Researcher: The site on this phenol hydroxylase from Pseudomonadota mixes oily side chains with polar and charged ones. How does an antibody cover such a surface without leaving polar groups stripped of water and short of partners?

The target sequence is: MMSKEKFLKYVHVTGLQSNKFIEFDFAIGDPLLYVELILPIDQFQVFCAKNKVLFLTPEQVKEVDYDRLKWRYGSPGELEEA

The starting antibody Fv is: VH: EVQLQESGPSLVKPSQTLSLTCSVTGDSMSSEILSWIRKFPGNKLEYMGYIFDDGDTFYHPSLKSRISITRDTSKNQYYLQLNSVTTEDTATYYCARYFMDYWGQGTSVTVSS VL: DIVLTQSPATLSVTPGDSVSLSCRASQSLYYNLHWYQQKSHESPRLLIKYVAFRSSGIPSRFSGSGSGTDFTLSINSVETEDFGMYFCQQISPSLTTFGGGTKLEIK

Predicted complex (target, then binder):
Amino acid sequence: MMSKEKFLKYVHVTGLQSNKFIEFDFAIGDPLLYVELILPIDQFQVFCAKNKVLFLTPEQVKEVDYDRLKWRYGSPGELEEA
Amino acid sequence: EVQLQESGPSLVKPSQTLSLTCSVTGDSMSSEILSWIRKFPGNKLEYMGYIFDDGDTFYHPSLKSRISITRDTSKNQYYLQLNSVTTEDTATYYCARYFMDYWGQGTSVTVSS
Amino acid sequence: DIVLTQSPATLSVTPGDSVSLSCRASQSLYYNLHWYQQKSHESPRLLIKYVAFRSSGIPSRFSGSGSGTDFTLSINSVETEDFGMYFCQQISPSLTTFGGGTKLEIK
Repeated sequence: MMSKEKFLKYVHVTGLQSNKFIEFDFAIGDPLLYVELILPIDQFQVFCAKNKVLFLTPEQVKEVDYDRLKWRYGSPGELEEA
Repeated sequence: EVQLQESGPSLVKPSQTLSLTCSVTGDSMSSEILSWIRKFPGNKLEYMGYIFDDGDTFYHPSLKSRISITRDTSKNQYYLQLNSVTTEDTATYYCARYFMDYWGQGTSVTVSS
Repeated sequence: DIVLTQSPATLSVTPGDSVSLSCRASQSLYYNLHWYQQKSHESPRLLIKYVAFRSSGIPSRFSGSGSGTDFTLSINSVETEDFGMYFCQQISPSLTTFGGGTKLEIK
């Protein structure tokens, strides 16, 4: 199998901590398969640059947010009752 | 501390190529991701593009056919080339670090006959 | 392209006033927004990163807030050195854009 030459790397900033740290989701290939990370702001800037990250598009953010709610509360039908 | 300085001609004729240099000091070798930004008369800022430390570039789509950003790692210099300029390219040109926390002082370029 | 609309275009104030500058985005940005100041004959200066983080050396009278599409830069007790242009920027490696700016001027 020929490998794809690049996996796109995605970042979504999700929070700010103590005015010194950025909380963010980082994903390779699939924005839904992310890990939650935290870095000091300057290290976050270096991380994004070195990894040539893409920030999530608005549609990708909606997909991640929907998936996060589904995971937390079960199926979409259950979310509608909450 | 990183310092950036733009240099190049202040006057360019229409249809010519605008060539600018950004010199970076106070930094270790080849760690910068450098952006070019311009400010038009009337205070409108336009992000033009950037170059990664491995040489990959990204350009604003409206400029993609005319712009080239390159670098010389041995001199710690970055270059902007804008082809086929018109009077609409008259602006102050800045180089800046990728996240724009350090900007050069800017160089004013007029495109005029 | 993501359009950033800054309002008002010009804000005339007396030193000591507290003011708020608005930046509205055409699409949700979450926290991916910066604020810059540019005084006459100077280069832009990064004031606020990621909506709310003051850049190094920025006085505490500057603060940022908001998320999604509506963002605010607040200046508590404007000083004479604060007059100039203020720009918001959405941060996207591929499509970063700037707002049209707000001019803060003395009344």

Modeller: It has to match both shape and chemistry. Every structure and binding effect here is computed, not measured. HC and LC mark the binder's heavy and light chains, each numbered sequentially rather than by an antibody scheme. We compare each design with the baseline, the best so far. Initially that is the starting Fv, which has no reliable pose from which to read contacts.

Researcher: The first substitution is LC p.Tyr30Lys, in CDR-L1. How well does the binder bind afterwards?

Modeller: Probably about as well as before, by prediction. Trading an aromatic ring for a flexible, positively charged side chain leaves the pose uncertain, and the baseline stays.

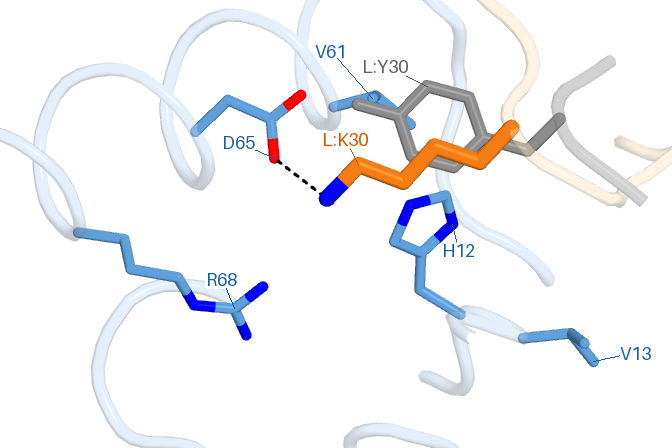
LC p.Tyr30Lys, with the old side chain gray, the new one orange, and target His12, Val13, Val61, Asp65 and Arg68 blue. Throughout, dashed lines are the polar contacts of just the one model drawn; the text follows the consensus of the predictions, so the two can differ.

Researcher: Would you expect HC p.Asp53Asn/LC p.Phe53Asn, in CDR-H2 and CDR-L2, to loosen the binder's hold?

Modeller: No, the predicted hold is about the same. Neutral amides replace a charge and a ring, but no clear pose emerges. Neither is carried forward.

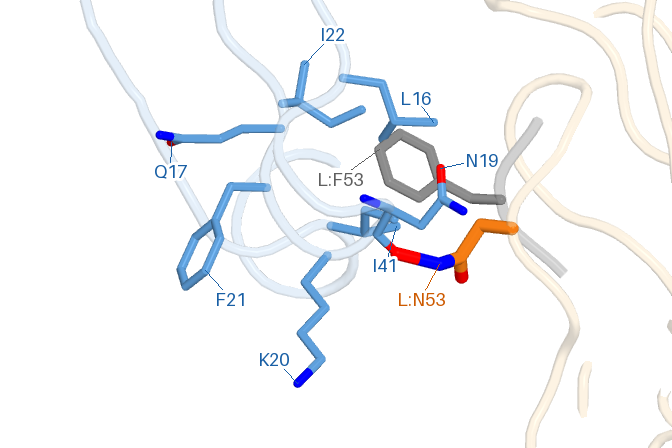
LC p.Phe53Asn, with target residues including Leu16, Asn19, Phe21 and Ile41.

Researcher: HC p.Asp101Glu/LC p.Tyr31Trp, in CDR-H3 and CDR-L1: keep or toss?

Modeller: Either, as computed binding hardly moves, so the baseline stands. Both side chains grow while retaining their general character, and the binder's placement remains unresolved.

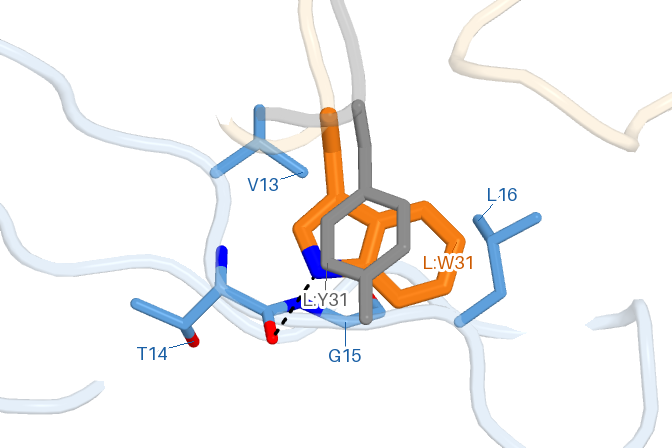
LC p.Tyr31Trp, with target Val13, Thr14, Gly15 and Leu16.

Researcher: How well does it bind after HC p.Asp54Lys/LC p.Ser28Tyr, in CDR-H2 and CDR-L1?

Modeller: It is expected to bind much as before. Reversing a charge and adding a ring yields no dependable contacts, and we stay with the starting Fv.

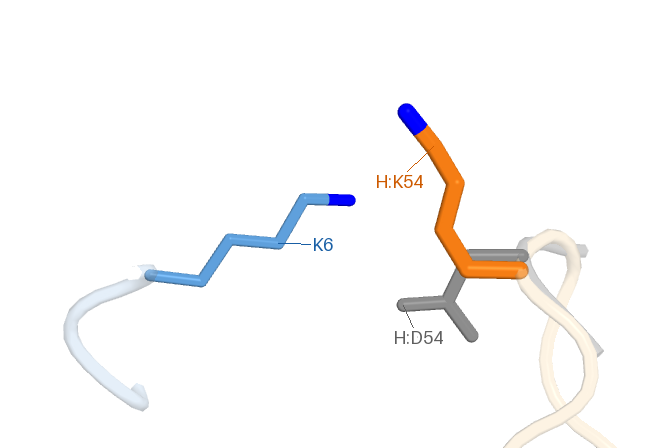
HC p.Asp54Lys, with target Lys6 and the old binder laid onto the new pose.

Researcher: Would HC p.Phe99Thr/LC p.Pro93Lys, in CDR-H3 and CDR-L3, loosen its hold?

Modeller: No, the modelled hold is essentially unchanged. Removing proline can free a loop's backbone, but the pose is too uncertain to interpret. The baseline stays.

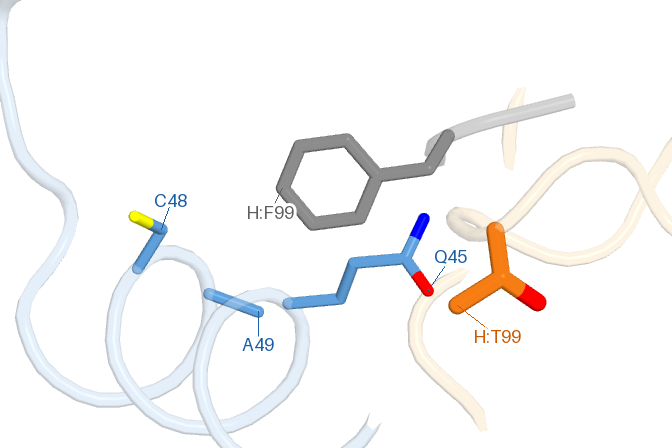
HC p.Phe99Thr, with target Gln45, Cys48 and Ala49.

Researcher: Do we keep or toss HC p.Phe52Tyr/LC p.Tyr31Glu, in CDR-H2 and CDR-L1?

Modeller: It makes little difference to predicted binding, so the pair is left behind. One ring gains a hydroxyl and another gives way to an acid, still without a settled pose.

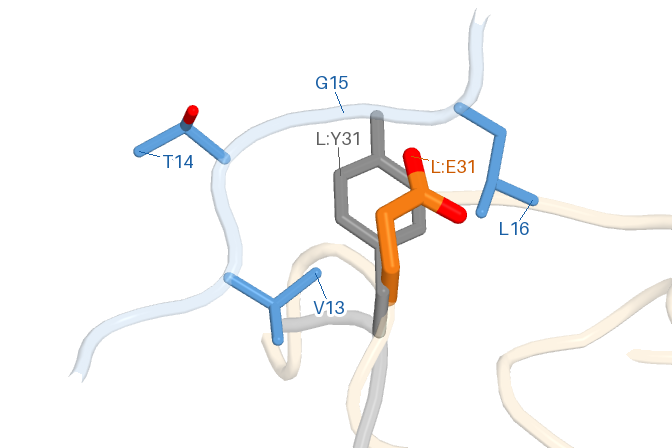
LC p.Tyr31Glu, with target Val13, Thr14, Gly15 and Leu16.

Researcher: After LC p.Tyr50Trp/p.Phe53Glu, both in CDR-L2, how well does it bind?

Modeller: About as well as the baseline, by computation. A larger ring and a new negative charge leave the placement in doubt, and neither is adopted.

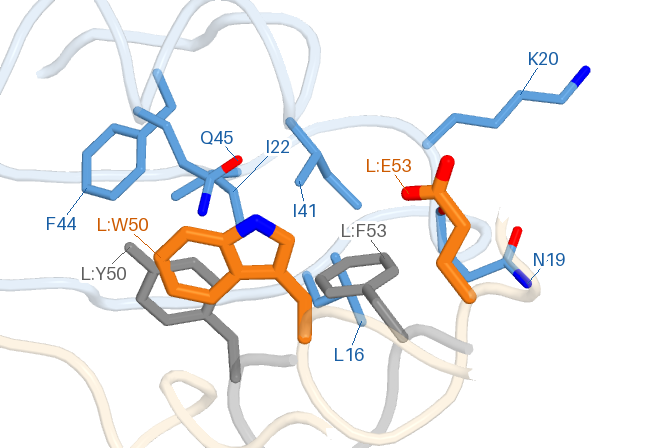
LC p.Tyr50Trp/p.Phe53Glu, with target residues including Asn19, Ile22, Ile41 and Phe44.

Researcher: Would you expect HC p.Phe52Tyr/LC p.Ser92Leu, in CDR-H2 and CDR-L3, to loosen the hold?

Modeller: No, it is predicted to tighten it, and this design becomes the baseline. There is now a credible pose, with HC Tyr52 against target Lys52 and LC Leu92 against target Phe55. A ring can lie along lysine's carbon chain, and leucine offers phenylalanine more nonpolar surface than serine does, so both may help. HC Tyr52 brings no gain alongside LC Glu31, which hints at a role for the leucine, but neither substitution is isolated.

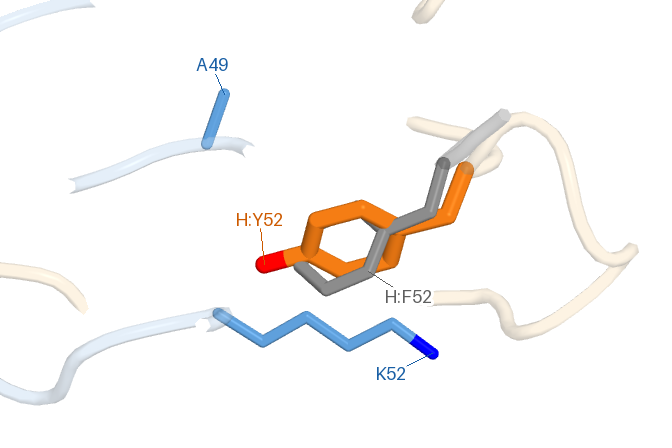
HC p.Phe52Tyr, with target Ala49 and Lys52.

Researcher: In CDR-H3, HC Tyr98 rests on target Ala49, and HC Phe99 on target Gln45 and Ala49. HC p.Tyr98Phe/p.Phe99Asp: keep or toss?

Modeller: Either; predicted binding is about level, and the baseline stays. HC Phe98 has no consistent contact, while HC Asp99 retains only target Gln45. The contacts don't explain why losing that packing costs so little.

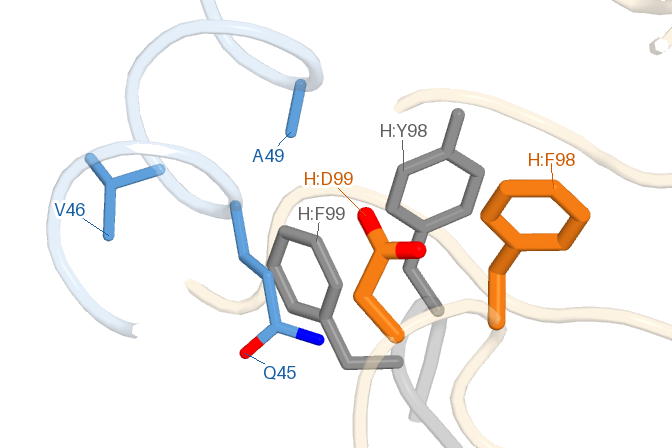
HC p.Tyr98Phe/p.Phe99Asp, with target Gln45, Val46 and Ala49.

Researcher: HC Ser30, in CDR-H1, has no lasting contact with the target. How is binding after HC p.Ser30Thr?

Modeller: Probably much the same, as modelled, so serine stays. Threonine grazes target Val46, while LC Tyr31 loses its packing on target Val13. The position may be too peripheral for an extra methyl group to matter.

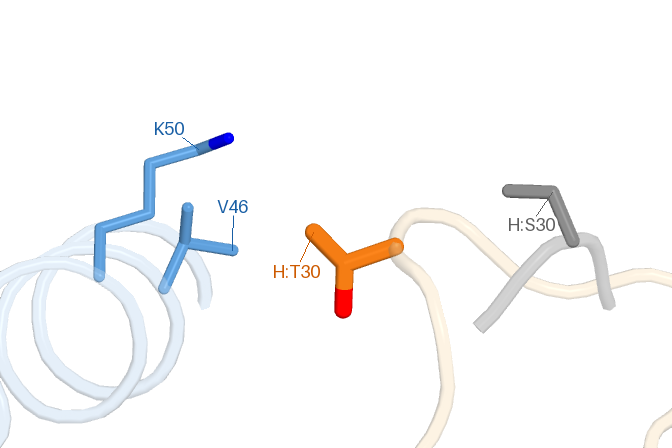
HC p.Ser30Thr, with target Val46 and Lys50 and the old binder laid onto the new pose.

Researcher: HC Phe99 lies against target Gln45 and Ala49, and LC Ala52, in CDR-L2, just reaches target Asn19. Would HC p.Phe99Tyr/LC p.Ala52Ser loosen the hold?

Modeller: No, the computed hold tightens, and both enter the baseline. HC Tyr99 keeps the old contacts and adds target Val46, and LC Ser52 hydrogen-bonds to target Asn19. Elsewhere, LC Phe53 loses target Leu16 and LC Pro93 loses target Phe55. Each substitution adds a hydroxyl, which plausibly suits these partly polar surroundings, but their contributions can't be separated.

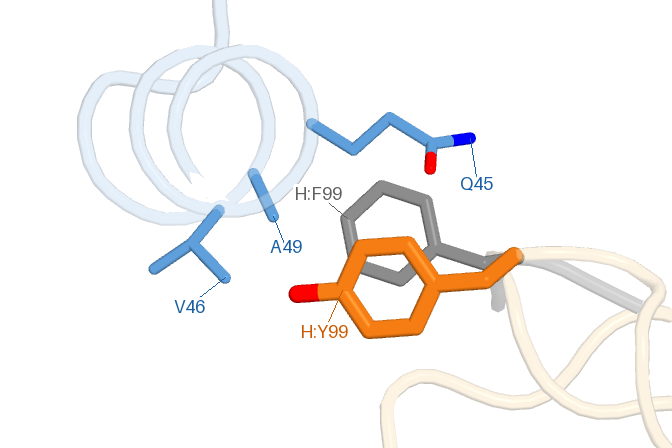
HC p.Phe99Tyr, with target Gln45, Val46 and Ala49.

Researcher: LC Tyr50, in CDR-L2, sits against target Ile22, Ile41 and Phe44. Keep or toss LC p.Tyr50Leu?

Modeller: Toss; predicted binding worsens. Leucine retains target Ile22 and Phe44 but loses Ile41. New contacts from HC Tyr98, LC Phe53 and LC Leu92, to target Cys48, Leu16 and Pro58 respectively, don't compensate. Being oily seems insufficient here: this hydrophobic patch probably suits the reach and flat face of tyrosine.

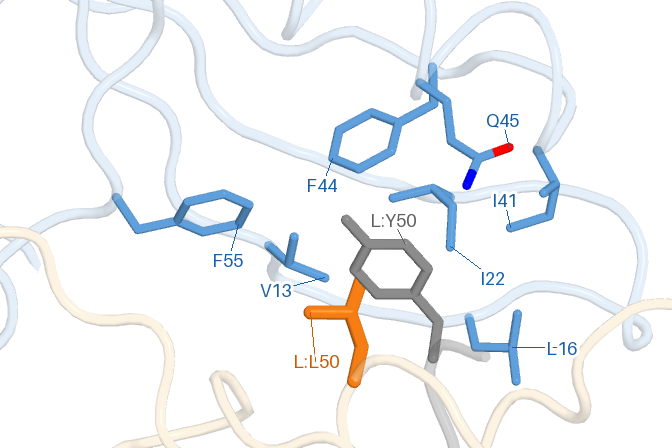
LC p.Tyr50Leu, with target residues including Ile22, Ile41 and Phe44.

Researcher: Starting again from LC Tyr50 on target Ile22, Ile41 and Phe44, how well does it bind after LC p.Tyr50Asn?

Modeller: Far less well, by prediction, so tyrosine stays. The binder no longer has a trustworthy pose. Short, polar asparagine presumably gives up even the nonpolar cover that leucine provides, which suggests that this position anchors the interface.

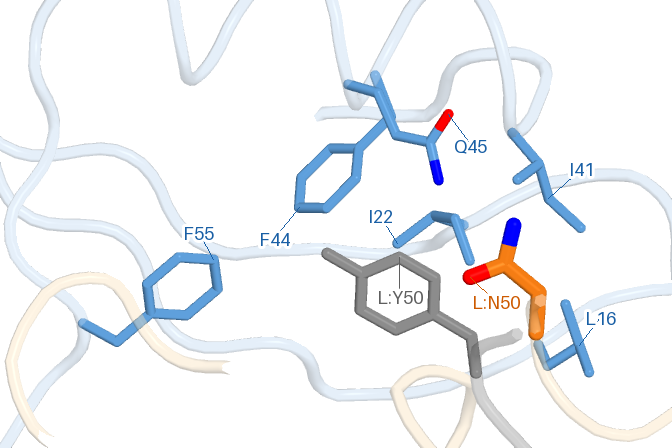
LC p.Tyr50Asn, with target residues including Ile22, Ile41 and Phe44.

Researcher: LC Leu92 leans on target Phe55. Would you expect LC p.Leu92Val to loosen the hold?

Modeller: No, the expected hold is about unchanged, and leucine remains in the baseline. Valine brushes target Phe55, Leu56 and Thr57, while LC Phe53 regains target Leu16. A smaller nonpolar side chain appears to be tolerated here.

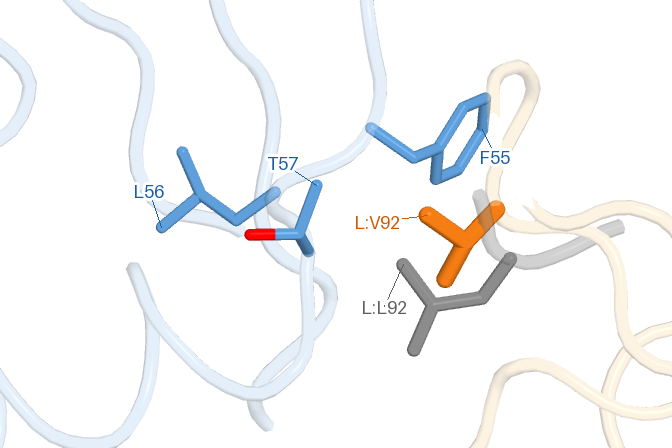
LC p.Leu92Val, with target Phe55, Leu56 and Thr57.

Researcher: HC Ile33, in CDR-H1, meets target Ala49, and LC Phe53 meets target Asn19 and Ile41. HC p.Ile33Gln/LC p.Phe53Arg: keep or toss?

Modeller: Toss; modelled binding is weaker. HC Gln33 only skims target Ala49. LC Arg53 still packs against target Ile41 and forms a hydrogen bond to the backbone of target Asn19. That bond may not repay the cost of drawing polar groups out of water where hydrophobic ones sit in the baseline. Either substitution, or both, could be responsible.

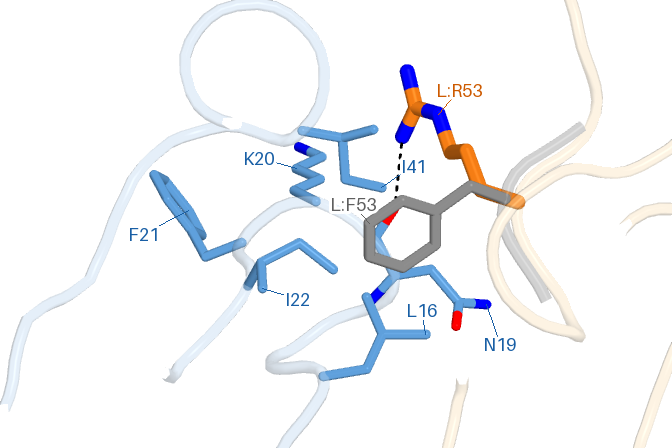
LC p.Phe53Arg, with target residues including Leu16, Asn19, Phe21 and Ile41.

Researcher: LC Ile91, in CDR-L3, packs against target Phe55. After LC p.Ile91Thr, how well does it bind?

Modeller: Probably better, the prediction says, and threonine joins the baseline. It touches target Phe55 only lightly, and HC Tyr99 loses target Val46, so the contacts don't account for the gain. A smaller side chain with the same branching might ease crowding.

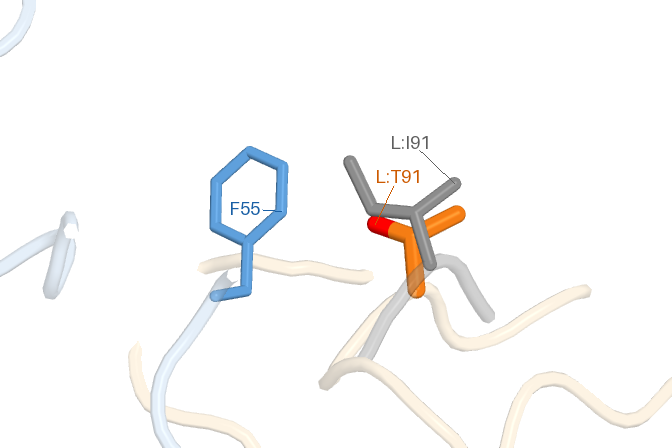
LC p.Ile91Thr, with target Phe55.

Researcher: LC Tyr30 rests on target His12 and Val61 and hydrogen-bonds to target Asp65. Would LC p.Tyr30Ser loosen the hold?

Modeller: No, the predicted hold is tighter, and serine is carried forward. It gives up that bond and merely grazes target His12 and Val13. However, LC Asn32 gains packing on target Phe55, LC Tyr50 on target Val13, and LC Phe53 on target Phe21. Removing the bulky ring may let the surrounding loops settle closer to the target.

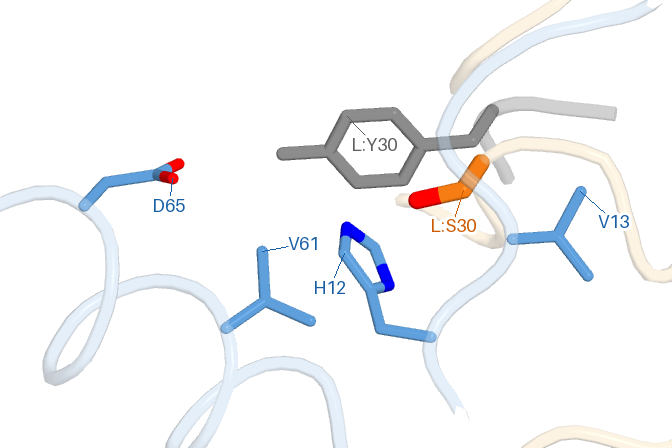
LC p.Tyr30Ser, with target His12, Val13, Val61 and Asp65.

Researcher: Which design is best overall?

Modeller: The one carrying HC p.Phe52Tyr/p.Phe99Tyr and LC p.Tyr30Ser/p.Ala52Ser/p.Ile91Thr/p.Ser92Leu. It is predicted to bind far better than the start, through a confidently modelled interface.

Its sequence is: VH: EVQLQESGPSLVKPSQTLSLTCSVTGDSMSSEILSWIRKFPGNKLEYMGYIYDDGDTFYHPSLKSRISITRDTSKNQYYLQLNSVTTEDTATYYCARYYMDYWGQGTSVTVSS VL: DIVLTQSPATLSVTPGDSVSLSCRASQSLSYNLHWYQQKSHESPRLLIKYVSFRSSGIPSRFSGSGSGTDFTLSINSVETEDFGMYFCQQTLPSLTTFGGGTKLEIK

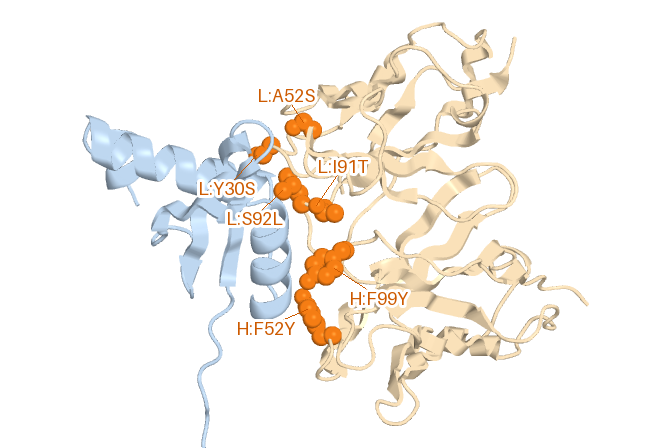
The whole final complex, with the target pale blue, the binder pale orange, and side chains that differ from the start as orange spheres.

Researcher: So what does this target want from a binder?

Modeller: The predictions favor aromatic cover for its hydrophobic surface, most clearly LC Tyr50 on target Val13, Ile22, Ile41 and Phe44. Around it, LC Phe53 spans target Leu16, Asn19 to Phe21, and Ile41. LC Tyr31 follows the target strand from Val13 to Leu16, and LC Val51 also meets target Leu16. Along the target helix, HC Ile33 and Tyr98 cover Ala49, and HC Tyr99 meets Gln45, though those rings seem more replaceable.

Charges find partners in the final model. HC Asp54 and Asp56 form salt bridges with target Lys52 beside HC Tyr52, while framework LC Lys49 pairs with target Asp42 and hydrogen-bonds to target Gln45. A nonpolar side chain appears to suit LC position 92, whose leucine ends up on target Pro58 with LC Ile2 and Gln27, as LC Asn32 covers target Phe55.

The predictions also favor small polar residues at LC positions 30 and 91, even at the cost of direct contacts. They argue against trading LC Tyr50 for leucine or, above all, asparagine, and against making HC Ile33 and LC Phe53 polar together.